# Reshaping a Nanobody Interface, Mutant by Mutant

The target was a secreted protein from the bacterium *Chitinophaga*, a substrate of the Por secretion system, and the sequence used here may be only one of its domains. The binder was a nanobody of 122 residues. Every structure and every verdict on binding below came from computed prediction; nothing was measured at the bench.

Target sequence: MDQWSFILVASQLAGIFSVGEKAYTIRQDGAYANRFEISVAGDKVRGPVILTVLNDQHIPVRIIPFEPSSFASAQKVQLTGLPSGKYIFNFSLTGKAGEKAFEIRQE

Starting nanobody: QVQLQESGGGLVQAGGSLRLSCAVSGSVLSIHYMGWYRQAPGKQREFVASIFDGGSTKYRDSVKGRFTISRDNAKNTVYLQMNSLKPEDTAVYYCNAIVLLAGPGGSFGNYWGQGTQVTVSS

Modelled complex:
């Protein structure tokens, strides 16, 4: 699984992140394909933090806000009630958002 | 009570331009996401363009370079500027918004407009 390498490479290639921009990771659980762990690196998170999950038609199907202070530890998310398939995760943090696609499988 | 109102649709000749507006009214603290979708008769609804509150935009490939999404946060309004219109752009255009609702505890709502007809004649 090369998600971490991709995130690092994207940071390096972009080179245009503003000073103080925070890095984040979204890790899909190896055993439960509808479970995710979200971590934010660095200093205290400020401002709204929102995960928006879009289906393969680009329609938002879940909106998950987080208390900024909760990122003192990794946040766990389980996406139930969605059909198995491809989804786009838009994670909004400190005025910037990243996108990554995941294949969700329901049990 | 949140409402989305599309406007700016109509009949236009191929090569022409239209600007669609989607105004959000009601007790809204902020708008997280706004998107434009369209549905032609006998076809599935399809994504056209979107904008997140951070300014990130996305476009369907077939409209890139011709359509521009923008927002006016002071008016809680999103625009879709449609240039170089083609007959295949003929559809009902819908706006979608994810908004942070006013009130204790704060919550997000997901709302759709009623649609506005765009007809592009050859």
């Amino acid at each position: 699984m090369d998600q971490w390498s991709f995130i690092l490479v994207a940071s390096q290639l972009a080179g245009i992140f503003s000073v103080g921009e925070k890095a984040y990771t979204i890790r899909q659980d190896g055993a439960y394909a509808n479970r995710f762990e979200i971590s934010v690196a660095g200093d205290k998170v400020r401002g709204p933090v929102i995960l928006t999950v879009l289906n393969d038609q680009h329609i938002p199907v879940r909106i998950i806000p987080f208390e900024p202070s909760s990122f003192a530890s990794a946040q766990k998310v389980q996406l139930t009630g969605l059909p198995s398939g491809k989804y786009i995760f838009n994670f909004s943090l400190t005025g910037k958002a990243g996108e990554k696609a995941f294949e969700i499988r329901q049990e | 009570q949140v409402q989305l109102q599309e406007s700016g649709g109509g009949l236009v000749q191929a090569g022409g331009s239209l600007r669609l507006s989607c105004a959000v009214s009601g007790s809204v603290l902020s708008i997280h996401y706004m998107g434009w979708y369209r549905q032609a008769p006998g076809k599935q609804r399809e994504f056209v363009a979107s904008i997140f509150d951070g300014g990130s935009t996305k476009y369907r490939d077939s409209v890139k370079g011709r359509f521009t999404i923008s927002r006016d946060n002071a008016k809680n309004t999103v625009y879709l500027q449609m240039n170089s219109l083609k007959p295949e752009d003929t559809a009902v255009y819908y706006c979608n918004a994810i908004v942070l609702l006013a009130g204790p505890g704060g919550s997000f709502g997901n709302y759709w407009g009623q649609g506005t007809q765009v007809t592009v004649s050859s």

Residues are numbered sequentially along each chain, not by an antibody scheme.

The starting design was modelled against a largely nonpolar patch of the target, with polar groups around it. From CDR1, the binder's H32 lay against the target's I50 and hydrogen-bonded to T52, while Y33 covered L54 and P60. From CDR2, F52 rested on T52 and N90, and K58 formed a salt bridge with E99. From CDR3, I98 met P60 and I63, and F108 sat among I50, I63 and P65. Two framework residues joined in: Y37 lay against H58 and I59 and hydrogen-bonded to the backbone of H58, and F47 also touched H58. This design was the first incumbent, and each mutant was compared with the incumbent of its moment.

## 1. F52Y and F108E

Relative to the incumbent, F52Y (CDR2) and F108E (CDR3) together were predicted to weaken the association with the target severely. The incumbent stayed. F52 had covered the target's T52 and N90, and F108 its I50, I63 and P65. The mutant's own contacts could not be modelled reliably. A likely problem was the negative charge of E108 in nonpolar surroundings, though the pair was not separated.

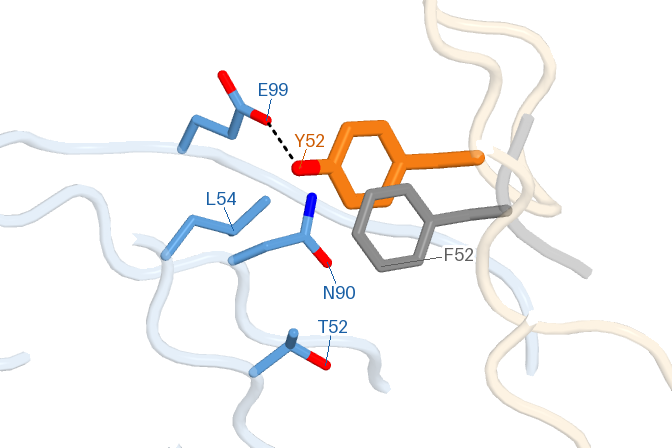
Close-up of the binder mutation F52Y, with the old side chain in gray, the new one in orange and the target's T52, L54, N90 and E99 in blue. The close-ups each come from a single predicted structure, whose polar contacts are dashed; a bond that most other predictions lack is treated as absent in the text.

## 2. D53S

D53S, in CDR2, was predicted to leave binding to the target about unchanged, so the incumbent was kept. The binder's D53 had no lasting contact with the target, and neither did S53. Swapping a charged side chain for a small polar one probably mattered little because nothing on the target depended on it.

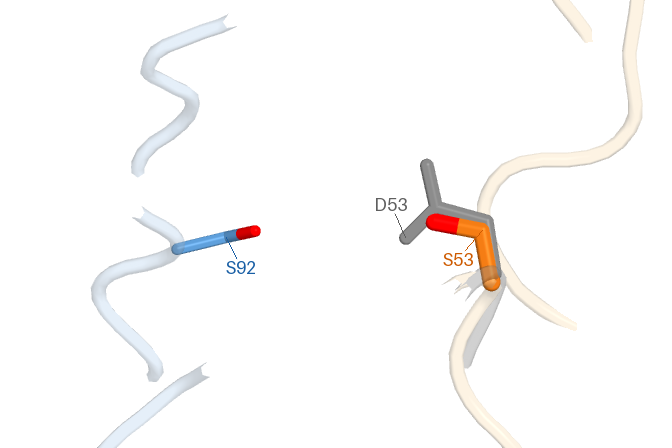
Close-up of the binder mutation D53S, with the target's S92 drawn.

## 3. G54D

Let's talk about G54D, also in CDR2. By prediction, it made no real difference to binding, and the incumbent held its place. G54 had only grazed the target's G95, whereas D54 hydrogen-bonded to the backbone of the target's A97. The new bond brought no predicted gain, and the contacts alone don't say why.

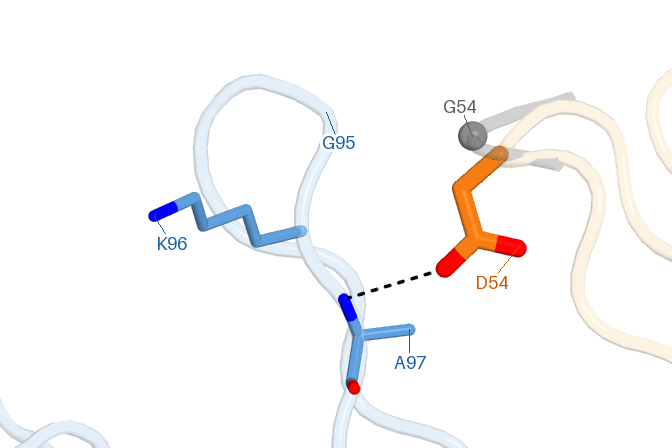
Close-up of the binder mutation G54D, with the target's G95, K96 and A97 drawn.

## 4. K58R and I98L

With K58R (CDR2) and I98L (CDR3) combined, affinity for the target would probably decrease, and the incumbent remained. R58 kept the salt bridge to the target's E99 and also lay against H58. L98 still touched I63 but lost P60, which I98 had covered. That lost contact may have contributed, but this mutant could not assign the blame.

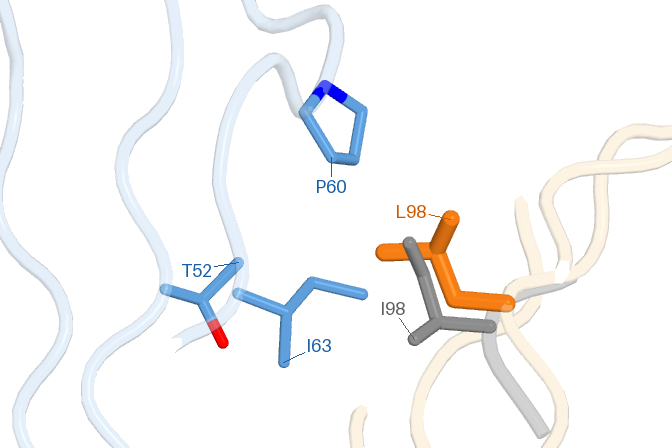
Close-up of the binder mutation I98L, with the target's T52, P60 and I63 drawn.

## 5. I98F

I98F, in CDR3, rendered the binder far less sticky toward the target in the predictions. It was not carried forward. F98 still met the target's P60 and I63, as I98 had. The binder's H32 even gained contact with I63, and its K58 with the target's H58. The contact list therefore doesn't explain the drop; the bulk of the phenyl ring may have been hard to accommodate.

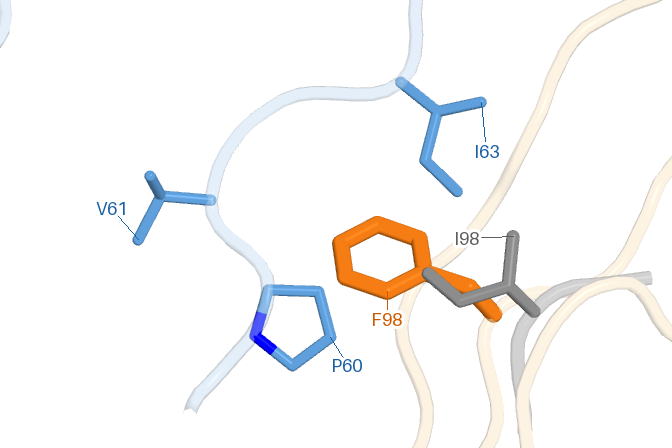
Close-up of the binder mutation I98F, with the target's P60, V61 and I63 drawn.

## 6. F52P and F108Y

For the variant with F52P (CDR2) and F108Y (CDR3), the predicted change in affinity was a large loss, and the incumbent stood. Y108 kept all three of F108's partners on the target: I50, I63 and P65. P52, by contrast, was left just brushing N90 and no longer covered T52. The loss of aromatic surface at position 52 is a plausible cause, although F108Y was never tested alone.

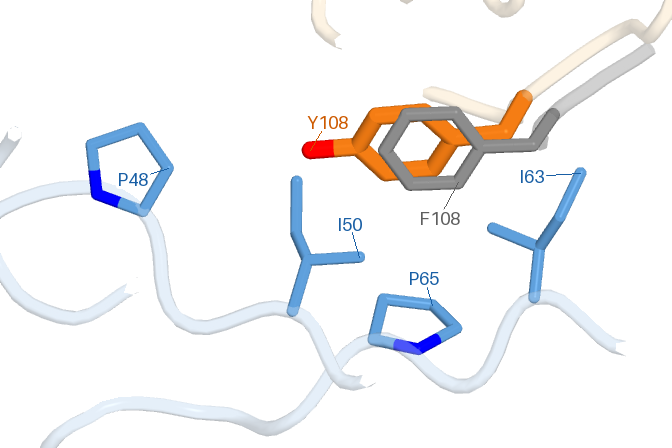
Close-up of the binder mutation F108Y, with the target's P48, I50, I63 and P65 drawn.

## 7. F52S and N96V

Relative to the incumbent, F52S (CDR2) with N96V (CDR3) was predicted to weaken the association with the target greatly, so neither mutation was kept. F52 had rested on the target's T52 and N90, while N96 had made only slight contact with P60. The model gave no dependable placement for the mutant. Serine is much smaller than phenylalanine and has no ring, which may have left the site poorly covered.

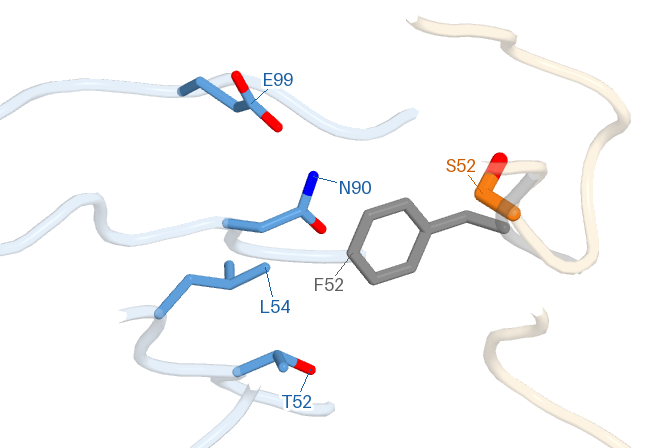
Close-up of the binder mutation F52S, the variant laid onto the earlier design's pose, with the target's T52, L54, N90 and E99 drawn.

## 8. Y33T and N110K

Y33T (CDR1) and N110K (CDR3), made together, were predicted to weaken binding to the target by a wide margin. The incumbent carried on. Y33 had covered the target's L54 and P60, and N110 had sat at the margin of P60. Where the new side chains would settle was unclear. Threonine offers far less surface than tyrosine to nonpolar neighbors, which may account for part of the loss.

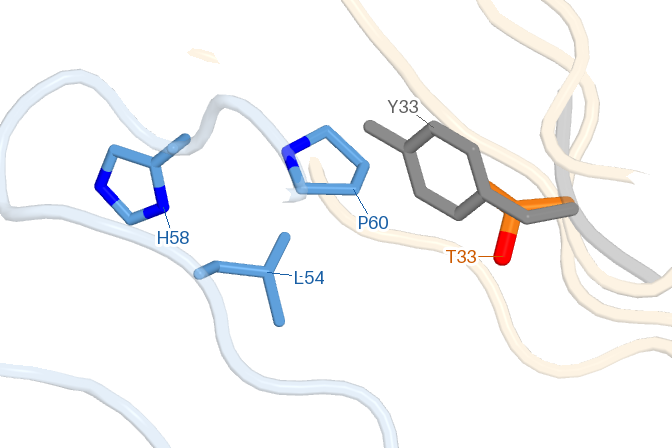
Close-up of the binder mutation Y33T, the variant laid onto the earlier design's pose, with the target's L54, H58 and P60 drawn.

## 9. G54Q and K58Q

Let's talk about G54Q and K58Q, a pair within CDR2. The prediction was that they hurt binding badly, and the incumbent was retained. K58 had formed a salt bridge with the target's E99; G54 had come only marginally close to G95. The mutant's contacts could not be trusted, but glutamine is uncharged and cannot form that salt bridge. This is the likelier cause, though the pair was not split.

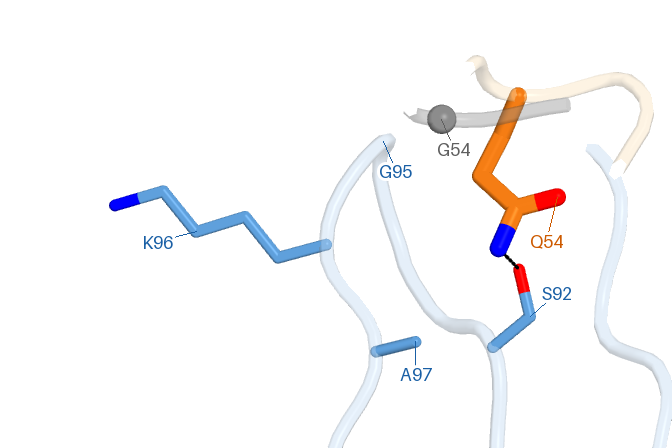
Close-up of the binder mutation G54Q, with the target's S92, G95, K96 and A97 drawn.

## 10. I98L

In the event of I98L alone, affinity for the target would probably decrease; the incumbent was unchanged. L98 kept I63 on the target but lost P60, while the binder's H32 gained contact with I63. So this mutation was enough for a predicted loss without K58R. Leucine is as large as isoleucine but branches farther from the backbone, so shape may be what mattered.

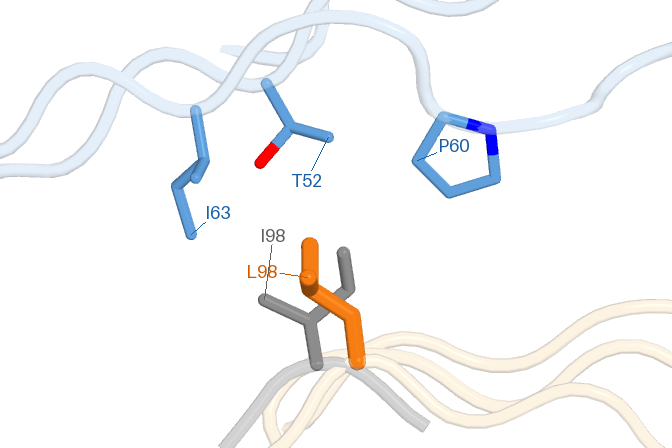
Close-up of the binder mutation I98L, with the target's T52, P60 and I63 drawn.

## 11. D53E and G54R

D53E and G54R, neighbors in CDR2, rendered the binder less sticky toward the target in the predictions, and the incumbent stayed. E53, like D53, made no lasting contact. R54 lay against the target's G95, which G54 had scarcely met, and the binder's K58 gained contact with the target's H58. More contact thus came with a worse prediction, and the contacts don't explain it.

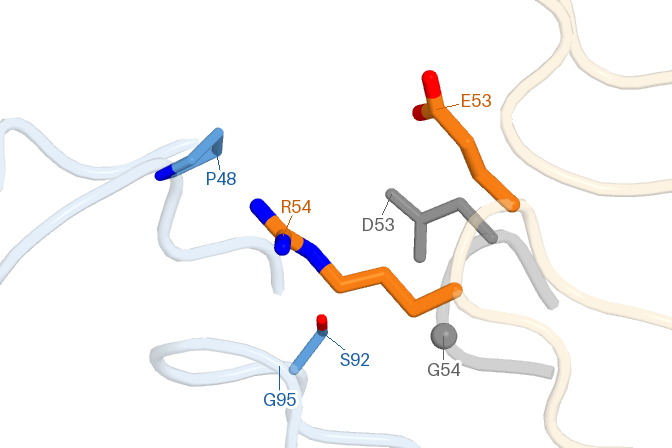
Close-up of the binder mutations G54R and D53E, with the target's P48, S92 and G95 drawn.

## 12. Y33F and G103D

For the variant with Y33F (CDR1) and G103D (CDR3), the predicted change in affinity was a gain, and the mutant became the new incumbent with both mutations. F33 covered the target's L54 and P60 just as Y33 had, and D103, like G103, had no steady contact. Losing tyrosine's polar hydroxyl may have suited these nonpolar neighbors, but G103D could also have contributed.

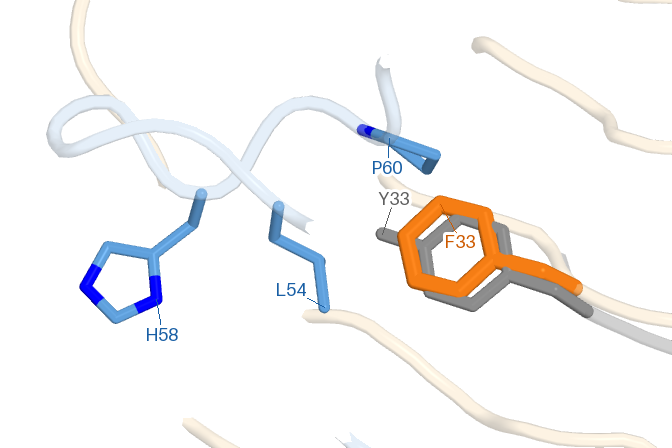
Close-up of the binder mutation Y33F, with the target's L54, H58 and P60 drawn.

## 13. F52L and F108W

Relative to the new incumbent, F52L (CDR2) and F108W (CDR3) were together predicted to weaken the association with the target drastically. Neither was adopted. F52 had covered the target's T52 and N90, and F108 its I50, I63 and P65, but the mutant gave no reliable picture of what replaced them. Leucine is nonpolar but lacks an aromatic ring, and tryptophan is bulkier than phenylalanine; either change might have been at fault.

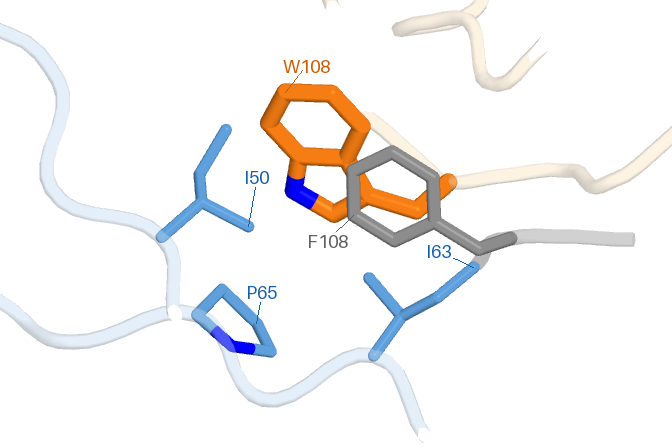
Close-up of the binder mutation F108W, with the target's I50, I63 and P65 drawn.

## 14. F33M and F108A

F33M (CDR1) with F108A (CDR3) was predicted to weaken binding to the target, and the incumbent remained. M33 only skirted the target's P60 and lost L54, while A108 kept P65 but lost I50 and I63. The binder's F52 also lost T52. New contacts appeared from H32 to S92, L100 to P48 and N110 to I63, but they did not rescue the prediction. Less nonpolar coverage from two lost rings is a reasonable explanation.

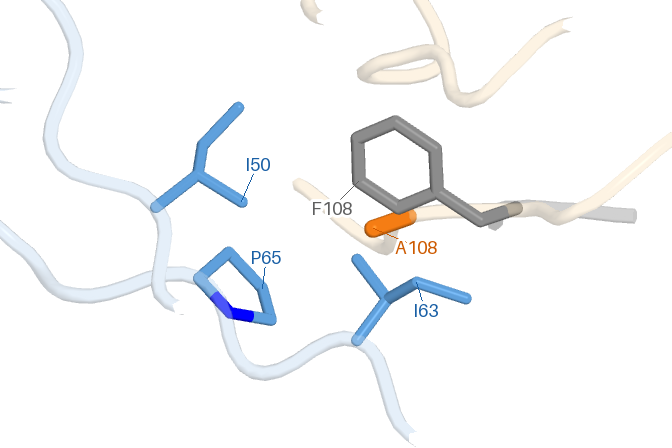
Close-up of the binder mutation F108A, with the target's I50, I63 and P65 drawn.

## 15. F52W

Let's talk about F52W, a single mutation in CDR2. It was predicted to help binding to the target, and it became part of the new incumbent. W52 kept F52's contacts with the target's T52 and N90 and added L54. Tryptophan's larger aromatic surface probably explains the wider coverage, and here no second mutation clouded the result.

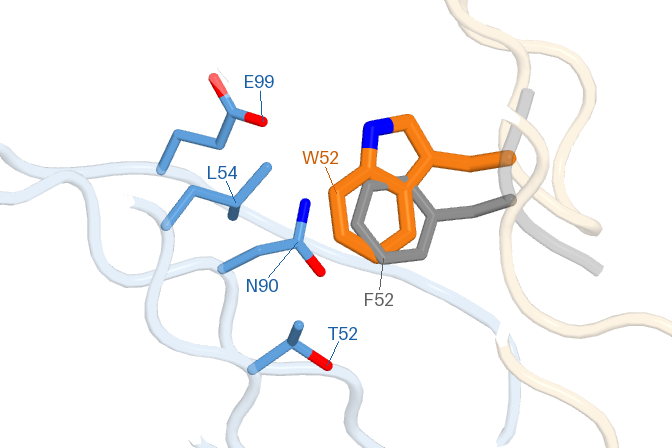
Close-up of the binder mutation F52W, with the target's T52, L54, N90 and E99 drawn.

## 16. W52Q and K58Q

With W52Q and K58Q, both in CDR2, affinity for the target would probably decrease sharply, so the incumbent was kept. Q52 hydrogen-bonded to the target's N90 but lost W52's broad coverage, and Q58 was only loosely near E99, without the salt bridge. D53 gained a hydrogen bond to S92, and I98 touched T52. Meanwhile F108 lost I63, and N110 lost a hydrogen bond to the backbone of P60. Losing both a large ring and a charge is a likely cause.

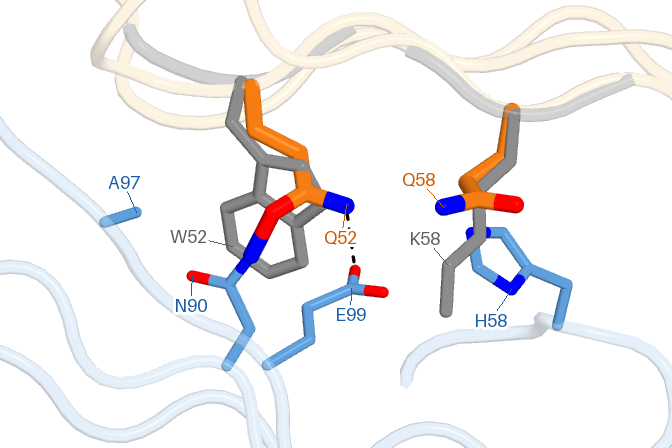
Close-up of the binder mutations W52Q and K58Q, the old binder laid onto the new pose, with the target's H58, N90, A97 and E99 drawn.

## 17. F33I and W52T

F33I (CDR1) and W52T (CDR2) rendered the binder much less sticky toward the target in the predictions, and the incumbent was untouched. F33 had covered the target's L54 and P60, and W52 its T52, L54 and N90. The replacements could not be placed with confidence. Both mutations removed aromatic rings, which may be why the prediction fell, but their shares are unknown.

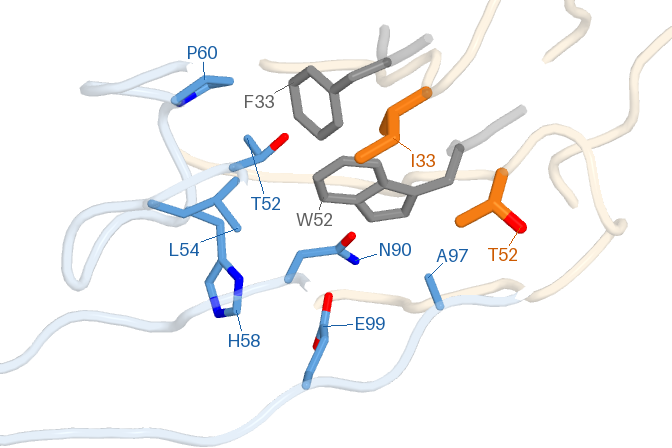
Close-up of the binder mutations W52T and F33I, with the target's T52, L54, H58, P60, N90, A97 and E99 drawn.

## 18. F33A

For the variant F33A, a single mutation in CDR1, the predicted change in affinity was a large loss. The incumbent stayed. A33 had no lasting contact with the target, where F33 had covered L54 and P60, and the neighboring H32 lost its hydrogen bond to T52. Alanine's small side chain probably could not fill the space left by the ring.

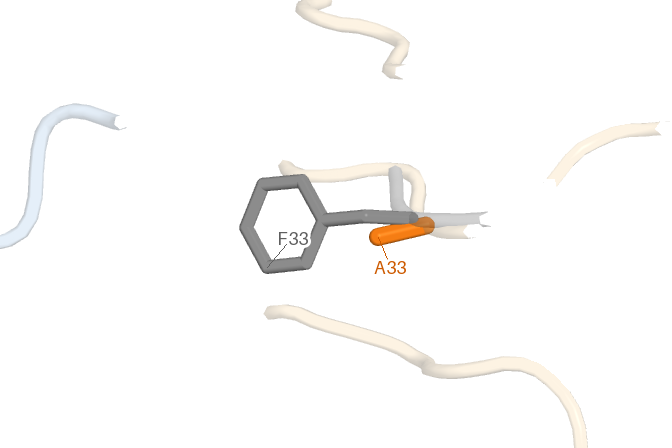
Close-up of the binder mutation F33A, the old binder laid onto the new pose, with no target residue close enough to be drawn.

## 19. I98V and A102R

Relative to the incumbent, I98V and A102R, both in CDR3, were together predicted to strengthen the association with the target, and both were carried forward. V98 met the target's P60 and I63 just as I98 had, and R102, like A102, made no steady contact. The contacts therefore don't explain the gain. Valine is slightly smaller than isoleucine and keeps its branch next to the backbone, which may have helped, but A102R could equally be responsible.

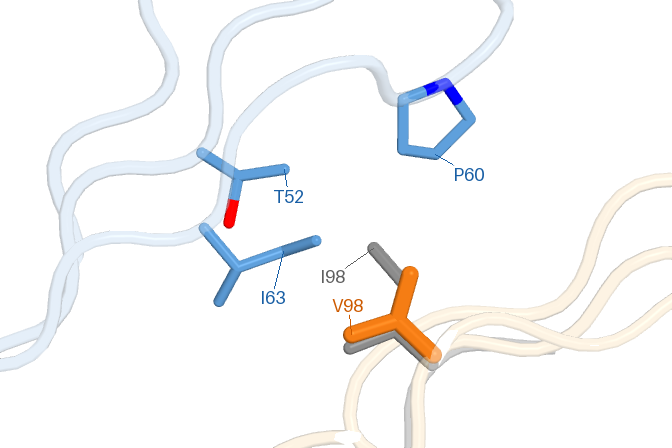
Close-up of the binder mutation I98V, with the target's T52, P60 and I63 drawn.

## The final design

The last incumbent was the overall best, predicted to bind far better than the starting design. It carried Y33F, F52W, I98V, A102R and G103D.

Final nanobody: QVQLQESGGGLVQAGGSLRLSCAVSGSVLSIHFMGWYRQAPGKQREFVASIWDGGSTKYRDSVKGRFTISRDNAKNTVYLQMNSLKPEDTAVYYCNAVVLLRDPGGSFGNYWGQGTQVTVSS

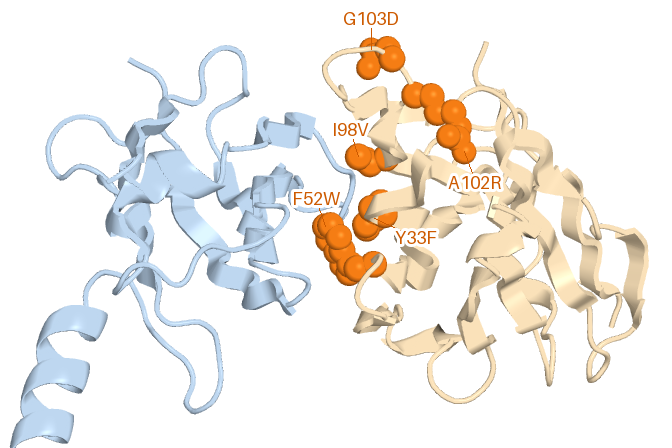
The whole final complex, with the target in pale blue, the binder in pale orange and the side chains that differ from the start as orange spheres.

## What this target wants from a binder

The predictions favor an aromatic, mostly nonpolar surface anchored by a positive charge.

At binder position 33, they favor phenylalanine against the target's L54 and P60. Alanine alone was costly; threonine, methionine and isoleucine appeared only in losing pairs. Phenylalanine's edge over tyrosine is less certain, because it arrived with G103D.

At position 52, tryptophan is the clearest gain, reaching T52, L54 and N90. Smaller or more polar replacements are best avoided, though all were tested alongside other mutations.

At position 98, a compact side chain branched next to the backbone looks best against P60 and I63. Leucine and phenylalanine each lost ground alone. Valine did well, but only together with A102R.

At position 108, phenylalanine is the safe choice beside I50, I63 and P65. Glutamate, tyrosine, tryptophan and alanine all sat in losing pairs, so none was judged alone.

At position 58, a positive charge facing E99 is favored. Both mutants with glutamine there fell far, each with a partner mutation. Arginine kept the salt bridge, but its own effect was never isolated.

Positions 53 and 54 offered no predicted gain: D53S and G54D changed little, and the other mutants there lost. Added contacts are thus no guarantee of better predicted binding. H32, Y37 and F47 were never mutated, so keeping them is prudent, not proven.